The starting design is a 115-residue nanobody set against a bacterial nucleotidyltransferase domain-containing protein. Nothing here is measured in the laboratory: all structures and effects on binding are computational predictions.

Target sequence: MAADLKTISETIKNYANDVRHVMPVDKVILFGSYAKGTATEQSDIDICFFLQSFLGKRRVDILYELLELTHKYKGVYFEPTVFPTEEIERGNPFVQEILRTGIEL

Starting nanobody: EVQLVESGGGLVQAGESLRLSCAASGSTSPIRSAGWYRQPPGKQREGVAAIGRLGRAYYAESVKGRFAISKANAKNTVYLQMNSLRPEDTAVYYCKVSGPRGSYWGQGTQVTVSS

This is the structural model for those sequences.
């Protein structure tokens, strides 16, 4: 139990750092069941990235890059999502829920 | 209240360089991350460069190798060095700075590149 949680926490932080190396991340929020403490071994790891800029890329292309970065992490299932940082101020209900219930990494 | 003041725009010929500056005033916190955007005539605003909290720079493909973003945290200032300018780089350039409570935008500075 404790070793599994420590290993998953390290894995989550490593993935977030991999993303920080390739795109301009302003904020990373872990949300969903892992943030609420209700995750099971079948649960996806829900993680939200807020980017300073998409640098001319479409959101779907950024999502593809985020997913490609997950491939080296065996045994866990990341479900990344991404928004421009401005979305924090726009009242998007999904984003506001992520910010309210999530854990910033 | 954070205010951003851009400077360094102007009219230049293709192949020349310009350096844009964006100074953040009224801030009590260092710049965490920043970016430069541009709005070409008749087009939507697009991101061209960003710099992260730890100083890593990122670029749109159209400017990679020609533009360089940097920041001086002691001065709360972000820079964009624009080399080998082309007519298609003509746009109003805006800086954006991320702070703890959200993002702040500058008013914009015009860059015009004639052939």
């Amino acid at each position: 139990m404790a070793a599994d949680l420590k290993t998953i926490s390290e894995t989550i932080k490593n993935y977030a750092n991999d993303v920080r190396h390739v795109m301009p991340v302003d904020k990373v929020i872990l949300f969903g069941s892992y943030a609420k403490g209700t995750a099971t071994e079948q649960s996806d790891i829900d993680i939200c990235f807020f980017l300073q800029s998409f640098l001319g890329k479409r959101r779907v292309d950024i999502l593809y890059e985020l997913l490609e970065l997950t491939h080296k992490y065996k045994g866990v299932y990341f479900e990344p999502t991404v928004f421009p940082t401005e979305e924090i101020e726009r009242g998007n209900p999904f984003v506001q829920e992520i910010l309210r219930t999530g854990i910033e990494l | 209240e954070v205010q951003l003041v851009e400077s360094g725009g102007g009219l230049v010929q293709a192949g020349e360089s310009l350096r844009l500056s964006c100074a953040a005033s009224g801030s009590t916190s260092p710049i965490r991350s920043a970016g430069w955007y541009r709005q070409p005539p008749g087009k939507q605003r697009e991101g061209v460069a960003a710099i992260g909290r730890l100083g890593r720079a990122y670029y749109a493909e159209s400017v990679k190798g020609r533009f360089a973003i940097s920041k001086a945290n002691a001065k709360n200032t972000v820079y964009l060095q624009m080399n080998s300018l082309r007519p298609e780089d003509t746009a109003v350039y805006y800086c954006k700075v991320s702070g703890p409570r959200g993002s702040y935008w500058g008013q914009g500075t015009q860059v015009t590149v004639s052939s």

Numbering is sequential along each chain, and residues are the nanobody's unless marked as the target's. In CDR2, Ala50, Arg56 and Tyr58 cover the end of a target helix and the following loop, from Arg20 to Pro24. Ser33 and Ser98 hydrogen-bond to the target's Asp26 and Gln52, and Tyr37 and Lys96 also bond to that glutamine. Lys96 forms a salt bridge with target Glu86, and the Ser103 backbone bonds to target Glu89. Each trial is compared with the template, the best design so far.

What does glutamine in place of Ala50, in CDR2, do?

Result: It is predicted to weaken binding. The alanine rests against target Pro24, whereas the variant has no reliable pose. A long polar side chain may fit poorly against that nonpolar ring.

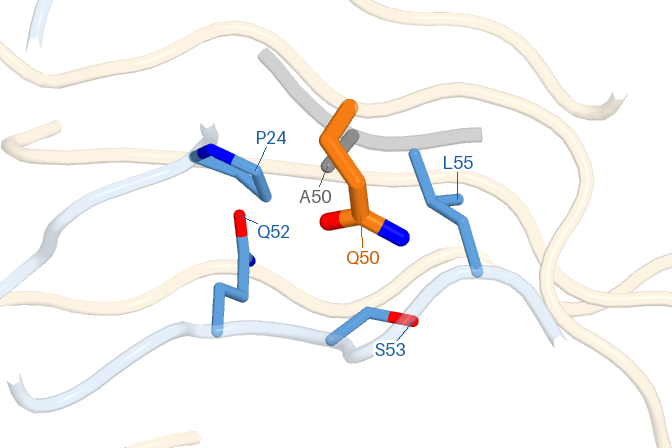
Glutamine in place of Ala50 near target Pro24 and Gln52, with the old side chain gray, the new one orange and target residues blue. These views use one predicted model apiece and draw its polar contacts as dashes; the text counts only contacts that most of the models share.

How does tyrosine in place of Ala50 fare?

Result: The calculation disfavors it, and the binding mode is uncertain. An aromatic ring could in principle stack on target Pro24, so limited room is a plausible explanation.

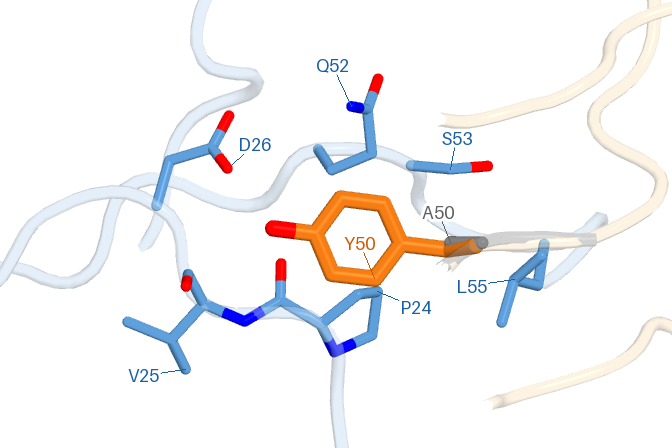
Tyrosine in place of Ala50, laid onto the template's pose near target Pro24 and Gln52.

What about methionine in place of Ala50, phenylalanine in place of Arg56 and threonine in place of Tyr58?

Result: Together they are expected to hurt. No dependable pose emerges. Arg56 lies against target His21, while Tyr58 covers target Val22 to Pro24 and bonds to the backbone there. Threonine probably cannot span that surface, though any of the mutations could be responsible.

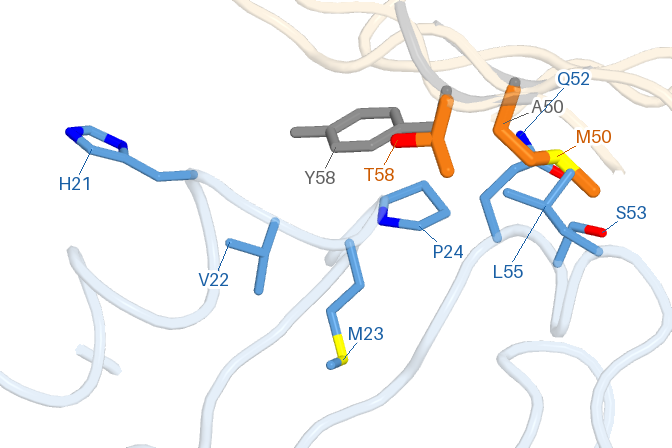
Threonine in place of Tyr58 and methionine in place of Ala50, overlaid on the template's pose by target His21 to Pro24.

What follows from asparagine in place of Arg56 and tryptophan in place of Tyr58?

Result: The pair is expected to enhance affinity and becomes the template. Asn56 keeps contact with target His21 and adds target Val22. Trp58 trades tyrosine's bonds to the target's Arg20 and Met23 backbone for one to Val22, stays on Met23 and Pro24, and reaches Leu51, Phe54, Lys57 and Ile62. Broader nonpolar burial may help, but neither mutation is tested alone.

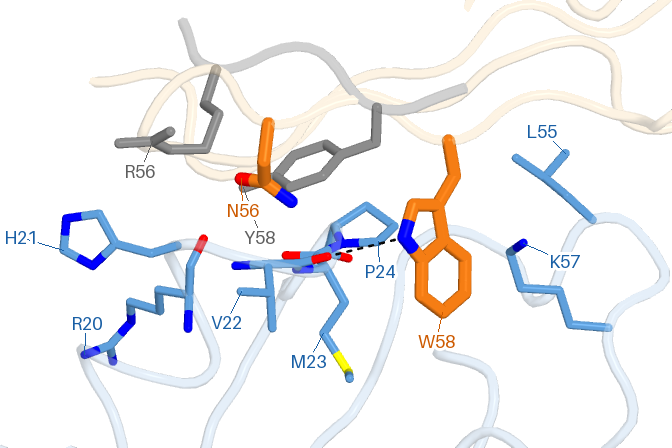
Tryptophan in place of Tyr58 and asparagine in place of Arg56, beside target Arg20 to Pro24 and Lys57.

How does CDR2 take tyrosine in place of Ala50 with methionine in place of Gly52?

Result: Predicted binding is much weaker, and the nanobody cannot be placed reliably. Ala50 now sits against target Pro24 and Gln52, and Gly52 grazes target Pro24 and Val25. Enlarging both may hold the loop off the surface.

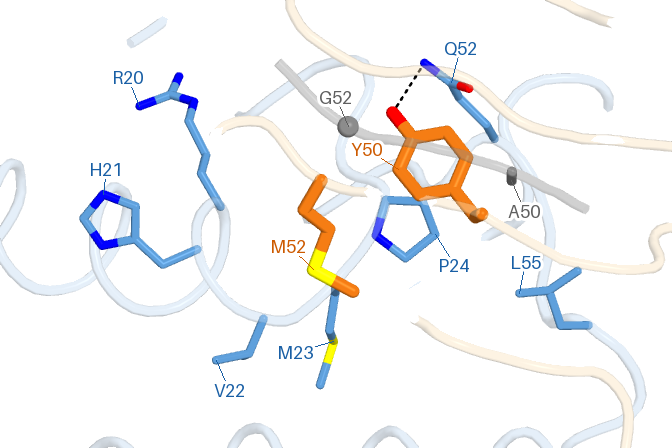
Tyrosine in place of Ala50 and methionine in place of Gly52, near target Pro24 and Gln52.

What comes of tryptophan in place of Gly52 and tyrosine in place of Leu54?

Result: The calculation strongly disfavors them. Leu54 nestles against target Arg20 and His21, with Gly52 close by. The variant has no trustworthy pose, perhaps because the rings crowd this part of CDR2.

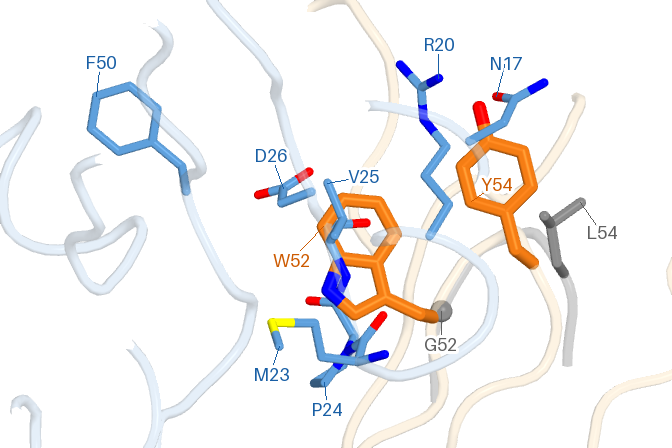
Tryptophan in place of Gly52 and tyrosine in place of Leu54, laid onto the template's pose near target Arg20 and Pro24.

What happens with lysine in place of Arg32 and asparagine in place of Ser33, in CDR1, plus threonine in place of Ser98, in CDR3?

Result: Affinity is expected to drop sharply, with the pose unresolved. Arg32 makes salt bridges with target Asp26 and Glu104, Ser33 bonds to target Gln52, and Ser98 to target Asp26. Even conservative swaps may upset such geometry-dependent bonds.

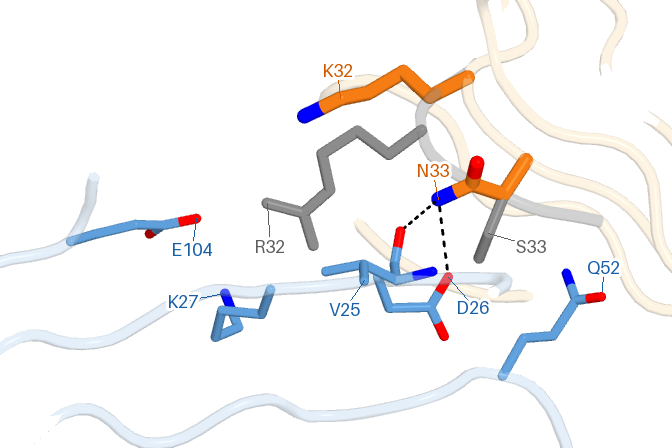
Asparagine in place of Ser33 and lysine in place of Arg32, near target Asp26, Gln52 and Glu104.

And proline in place of Arg32, alanine in place of Ser33 and isoleucine in place of Leu54?

Result: This set is predicted to strengthen binding and is carried forward. Pro32 gives up the salt bridges but also removes a positive charge near target Lys27. Ala33 exchanges a hydrogen bond for packing on target Gln52, and Ile54 keeps leucine's partners. Arg53 gains bonds to the backbone of target Val25 and Asp26, which may offset the losses.

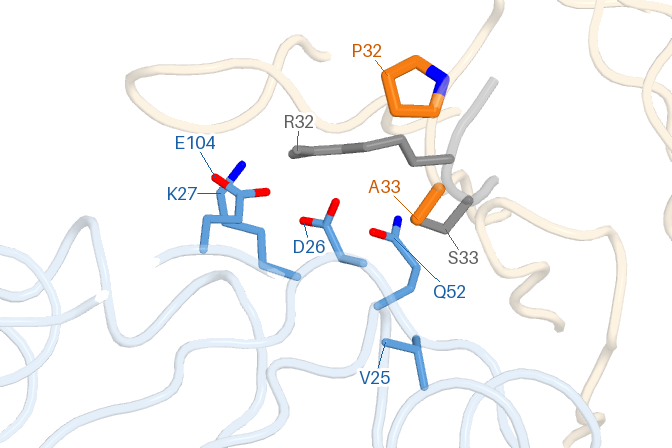
Alanine in place of Ser33 and proline in place of Arg32, near target Asp26, Lys27 and Gln52.

What is the effect of proline in place of Gly52, glycine in place of Asn56 and aspartate in place of Ser103?

Result: They are expected to hurt badly, and no clear pose is found. Proline restricts the backbone, glycine lacks the side chain Asn56 lays on target His21 and Val22, and aspartate could be repelled by target Glu89. Any of these might matter.

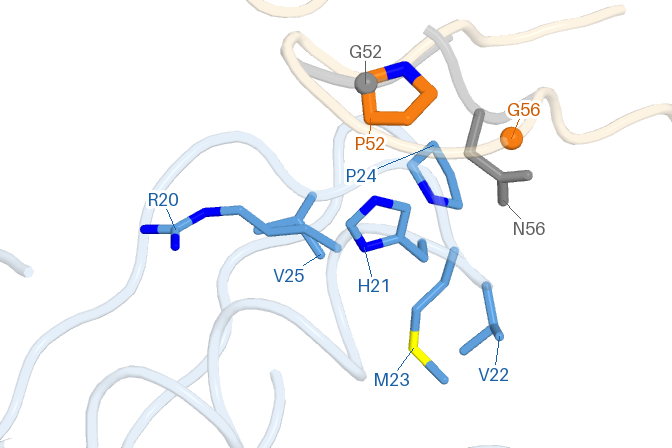
Glycine in place of Asn56 and proline in place of Gly52, overlaid on the template's pose along target Arg20 to Val25.

How do serine in place of Ala34 and methionine in place of Arg53 compare?

Result: The calculation disfavors the pair. The Ser34 backbone gains a bond to target Gln52, but Met53 only brushes target Val25, losing arginine's backbone bonds and its salt bridge with target Asp26. That loss probably outweighs the gain.

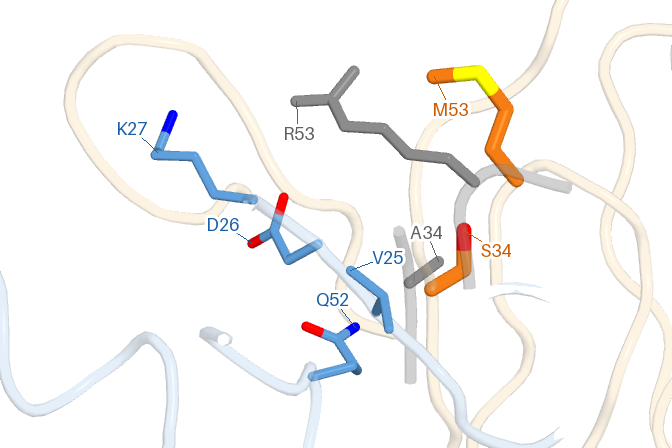
Methionine in place of Arg53 and serine in place of Ala34, near target Val25, Asp26 and Gln52.

What about asparagine in place of Ala33 with threonine in place of Ser98?

Result: Binding is predicted to weaken greatly, leaving no credible pose. Both template residues meet target Asp26 and Gln52, Ala33 by packing and Ser98 by hydrogen bonding. This shared space may be too tight for larger groups.

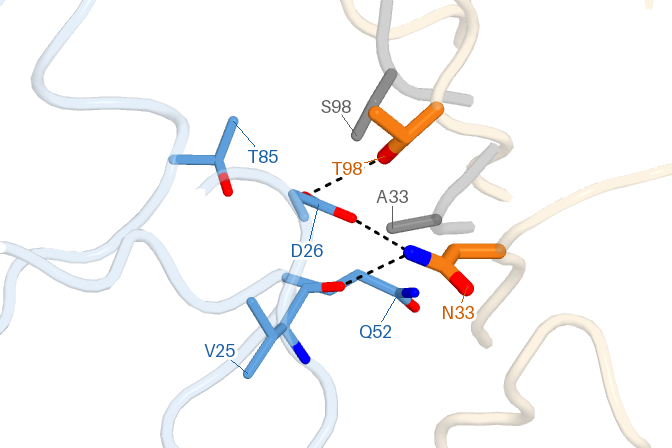
Asparagine in place of Ala33 and threonine in place of Ser98, around target Asp26 and Gln52.

What do leucine in place of Gly35, in CDR1, and serine in place of Gly102, in CDR3, bring?

Result: They are expected to reduce affinity substantially. Leu35 adds packing on target Gln52, Ser53 and Leu55, yet Tyr37 and Lys96 lose backbone-mediated bonds with that glutamine, and Ser102 makes no lasting contact. New packing may come at the expense of existing bonds.

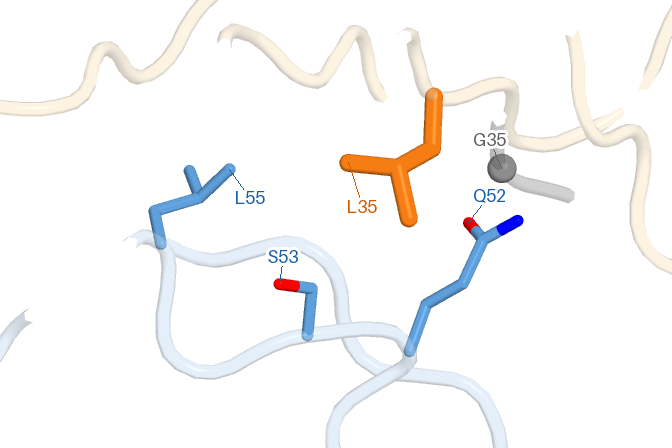
Leucine in place of Gly35, beside target Gln52, Ser53 and Leu55.

How do serine in place of Ala33, valine in place of Gly52 and valine in place of Trp58 perform?

Result: They are heavily disfavored by the calculation, with no settled pose. Serine restores a starting residue, so suspicion falls more on the valines: one adds bulk beside target Pro24, and the other removes the broad ring covering target Met23 and Pro24.

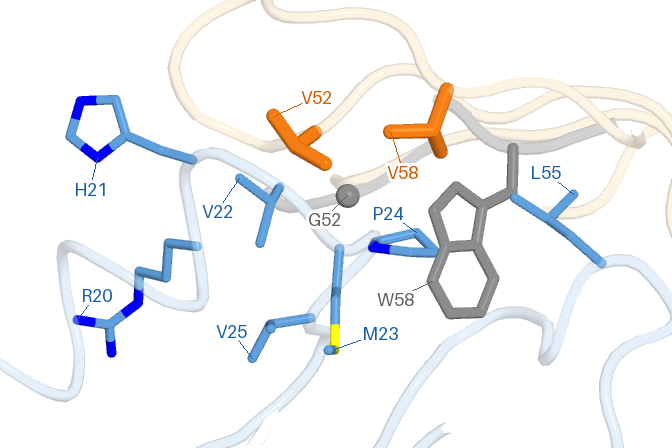
Valine in place of both Trp58 and Gly52, along target Arg20 to Val25.

What does phenylalanine in place of Trp58 do alone?

Result: It is expected to help and joins the template. Phe58 gives up tryptophan's hydrogen bond and more distant contacts but lies along target His21 to Pro24. Asn56 shifts its backbone partner from target Val22 to Arg20, and Lys96 gains contacts with target Gln52. The smaller ring may seat the nanobody better.

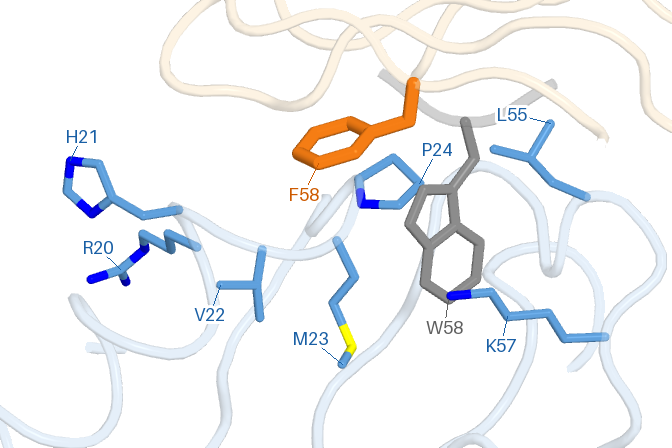
Phenylalanine in place of Trp58, beside target His21 to Pro24.

And phenylalanine in place of Gly35?

Result: A large loss of affinity is predicted, and the pose is indeterminate. Glycine only skims target Gln52, and a ring probably obstructs the bonds around that residue, as leucine may have.

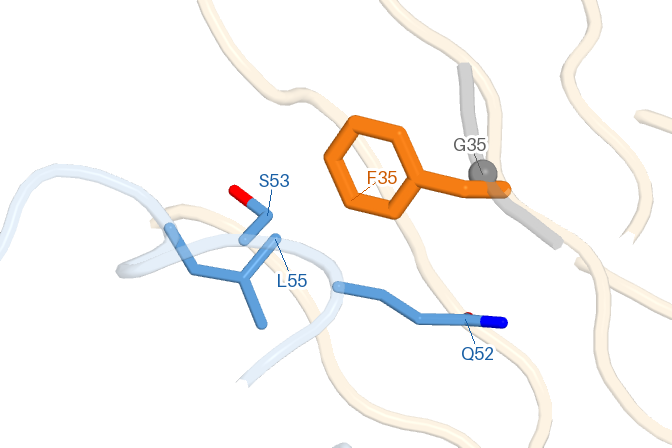
Phenylalanine in place of Gly35, near target Gln52, Ser53 and Leu55.

What follows from leucine in place of Asn56 and proline in place of Gly102?

Result: They are expected to hurt considerably, and no reliable pose remains. Leucine's side chain cannot reproduce asparagine's bond to the target Arg20 backbone, while proline may distort CDR3 near target Glu89.

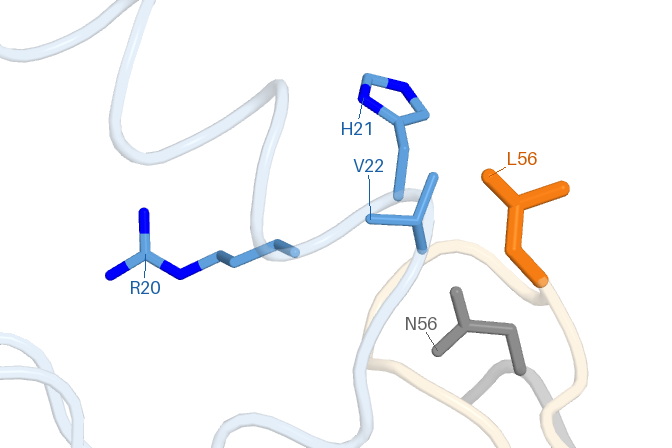
Leucine in place of Asn56, near target Arg20, His21 and Val22.

How do threonine in place of Phe58, valine in place of Tyr59 and leucine in place of Pro100 fare?

Result: The calculation strongly disfavors them. Thr58 touches target Leu55 but abandons target His21 to Pro24, Val59 remains peripheral, and Leu100 loses proline's faint touch on target Lys27. The missing ring is the likeliest cause.

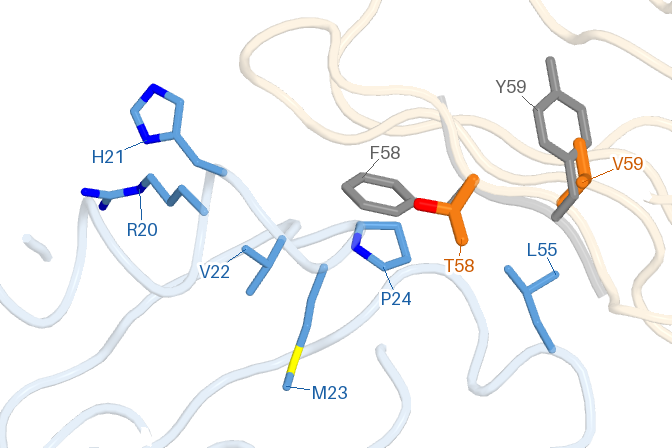
Threonine in place of Phe58 and valine in place of Tyr59, near target Pro24 and Leu55.

What happens with arginine in place of Gly52?

Result: It is predicted to weaken binding markedly, with no convincing pose. Made alone, this mutation suggests that glycine's light contact with target Pro24 and Val25 conceals a need for its small size or flexibility.

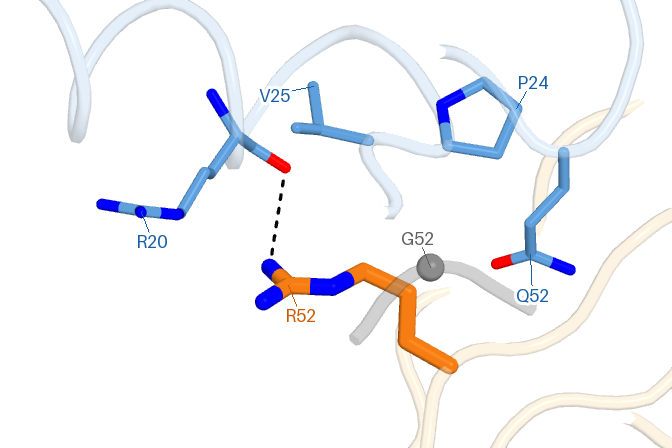
Arginine in place of Gly52, near target Arg20, Pro24 and Val25.

The best design overall carries Pro32, Ala33, Ile54, Asn56 and Phe58. The calculation favors it far above the start and models its interface with confidence.

Final nanobody: EVQLVESGGGLVQAGESLRLSCAASGSTSPIPAAGWYRQPPGKQREGVAAIGRIGNAFYAESVKGRFAISKANAKNTVYLQMNSLRPEDTAVYYCKVSGPRGSYWGQGTQVTVSS

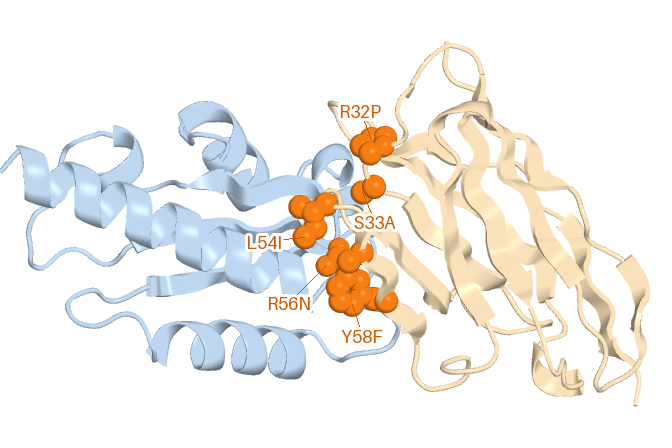
The final complex, with the target pale blue, the nanobody pale orange and side chains that differ from the start as orange spheres.

The predictions favor an aromatic ring at position 58, phenylalanine over tryptophan, across target His21 to Pro24, with Ile54 and Asn56 at target Arg20. They favor Arg53 and Ser98 as polar partners for target Asp26, beside a small Ala33. Tyr37 and Lys96 hold target Gln52, Lys96 and Trp105 meet target Glu86, and the Ser103 backbone engages target Glu89. They argue against enlarging Gly35, Ala50 or Gly52, and, less directly, against short side chains at 58, losing Arg53, or enlarging 33 and 98 together.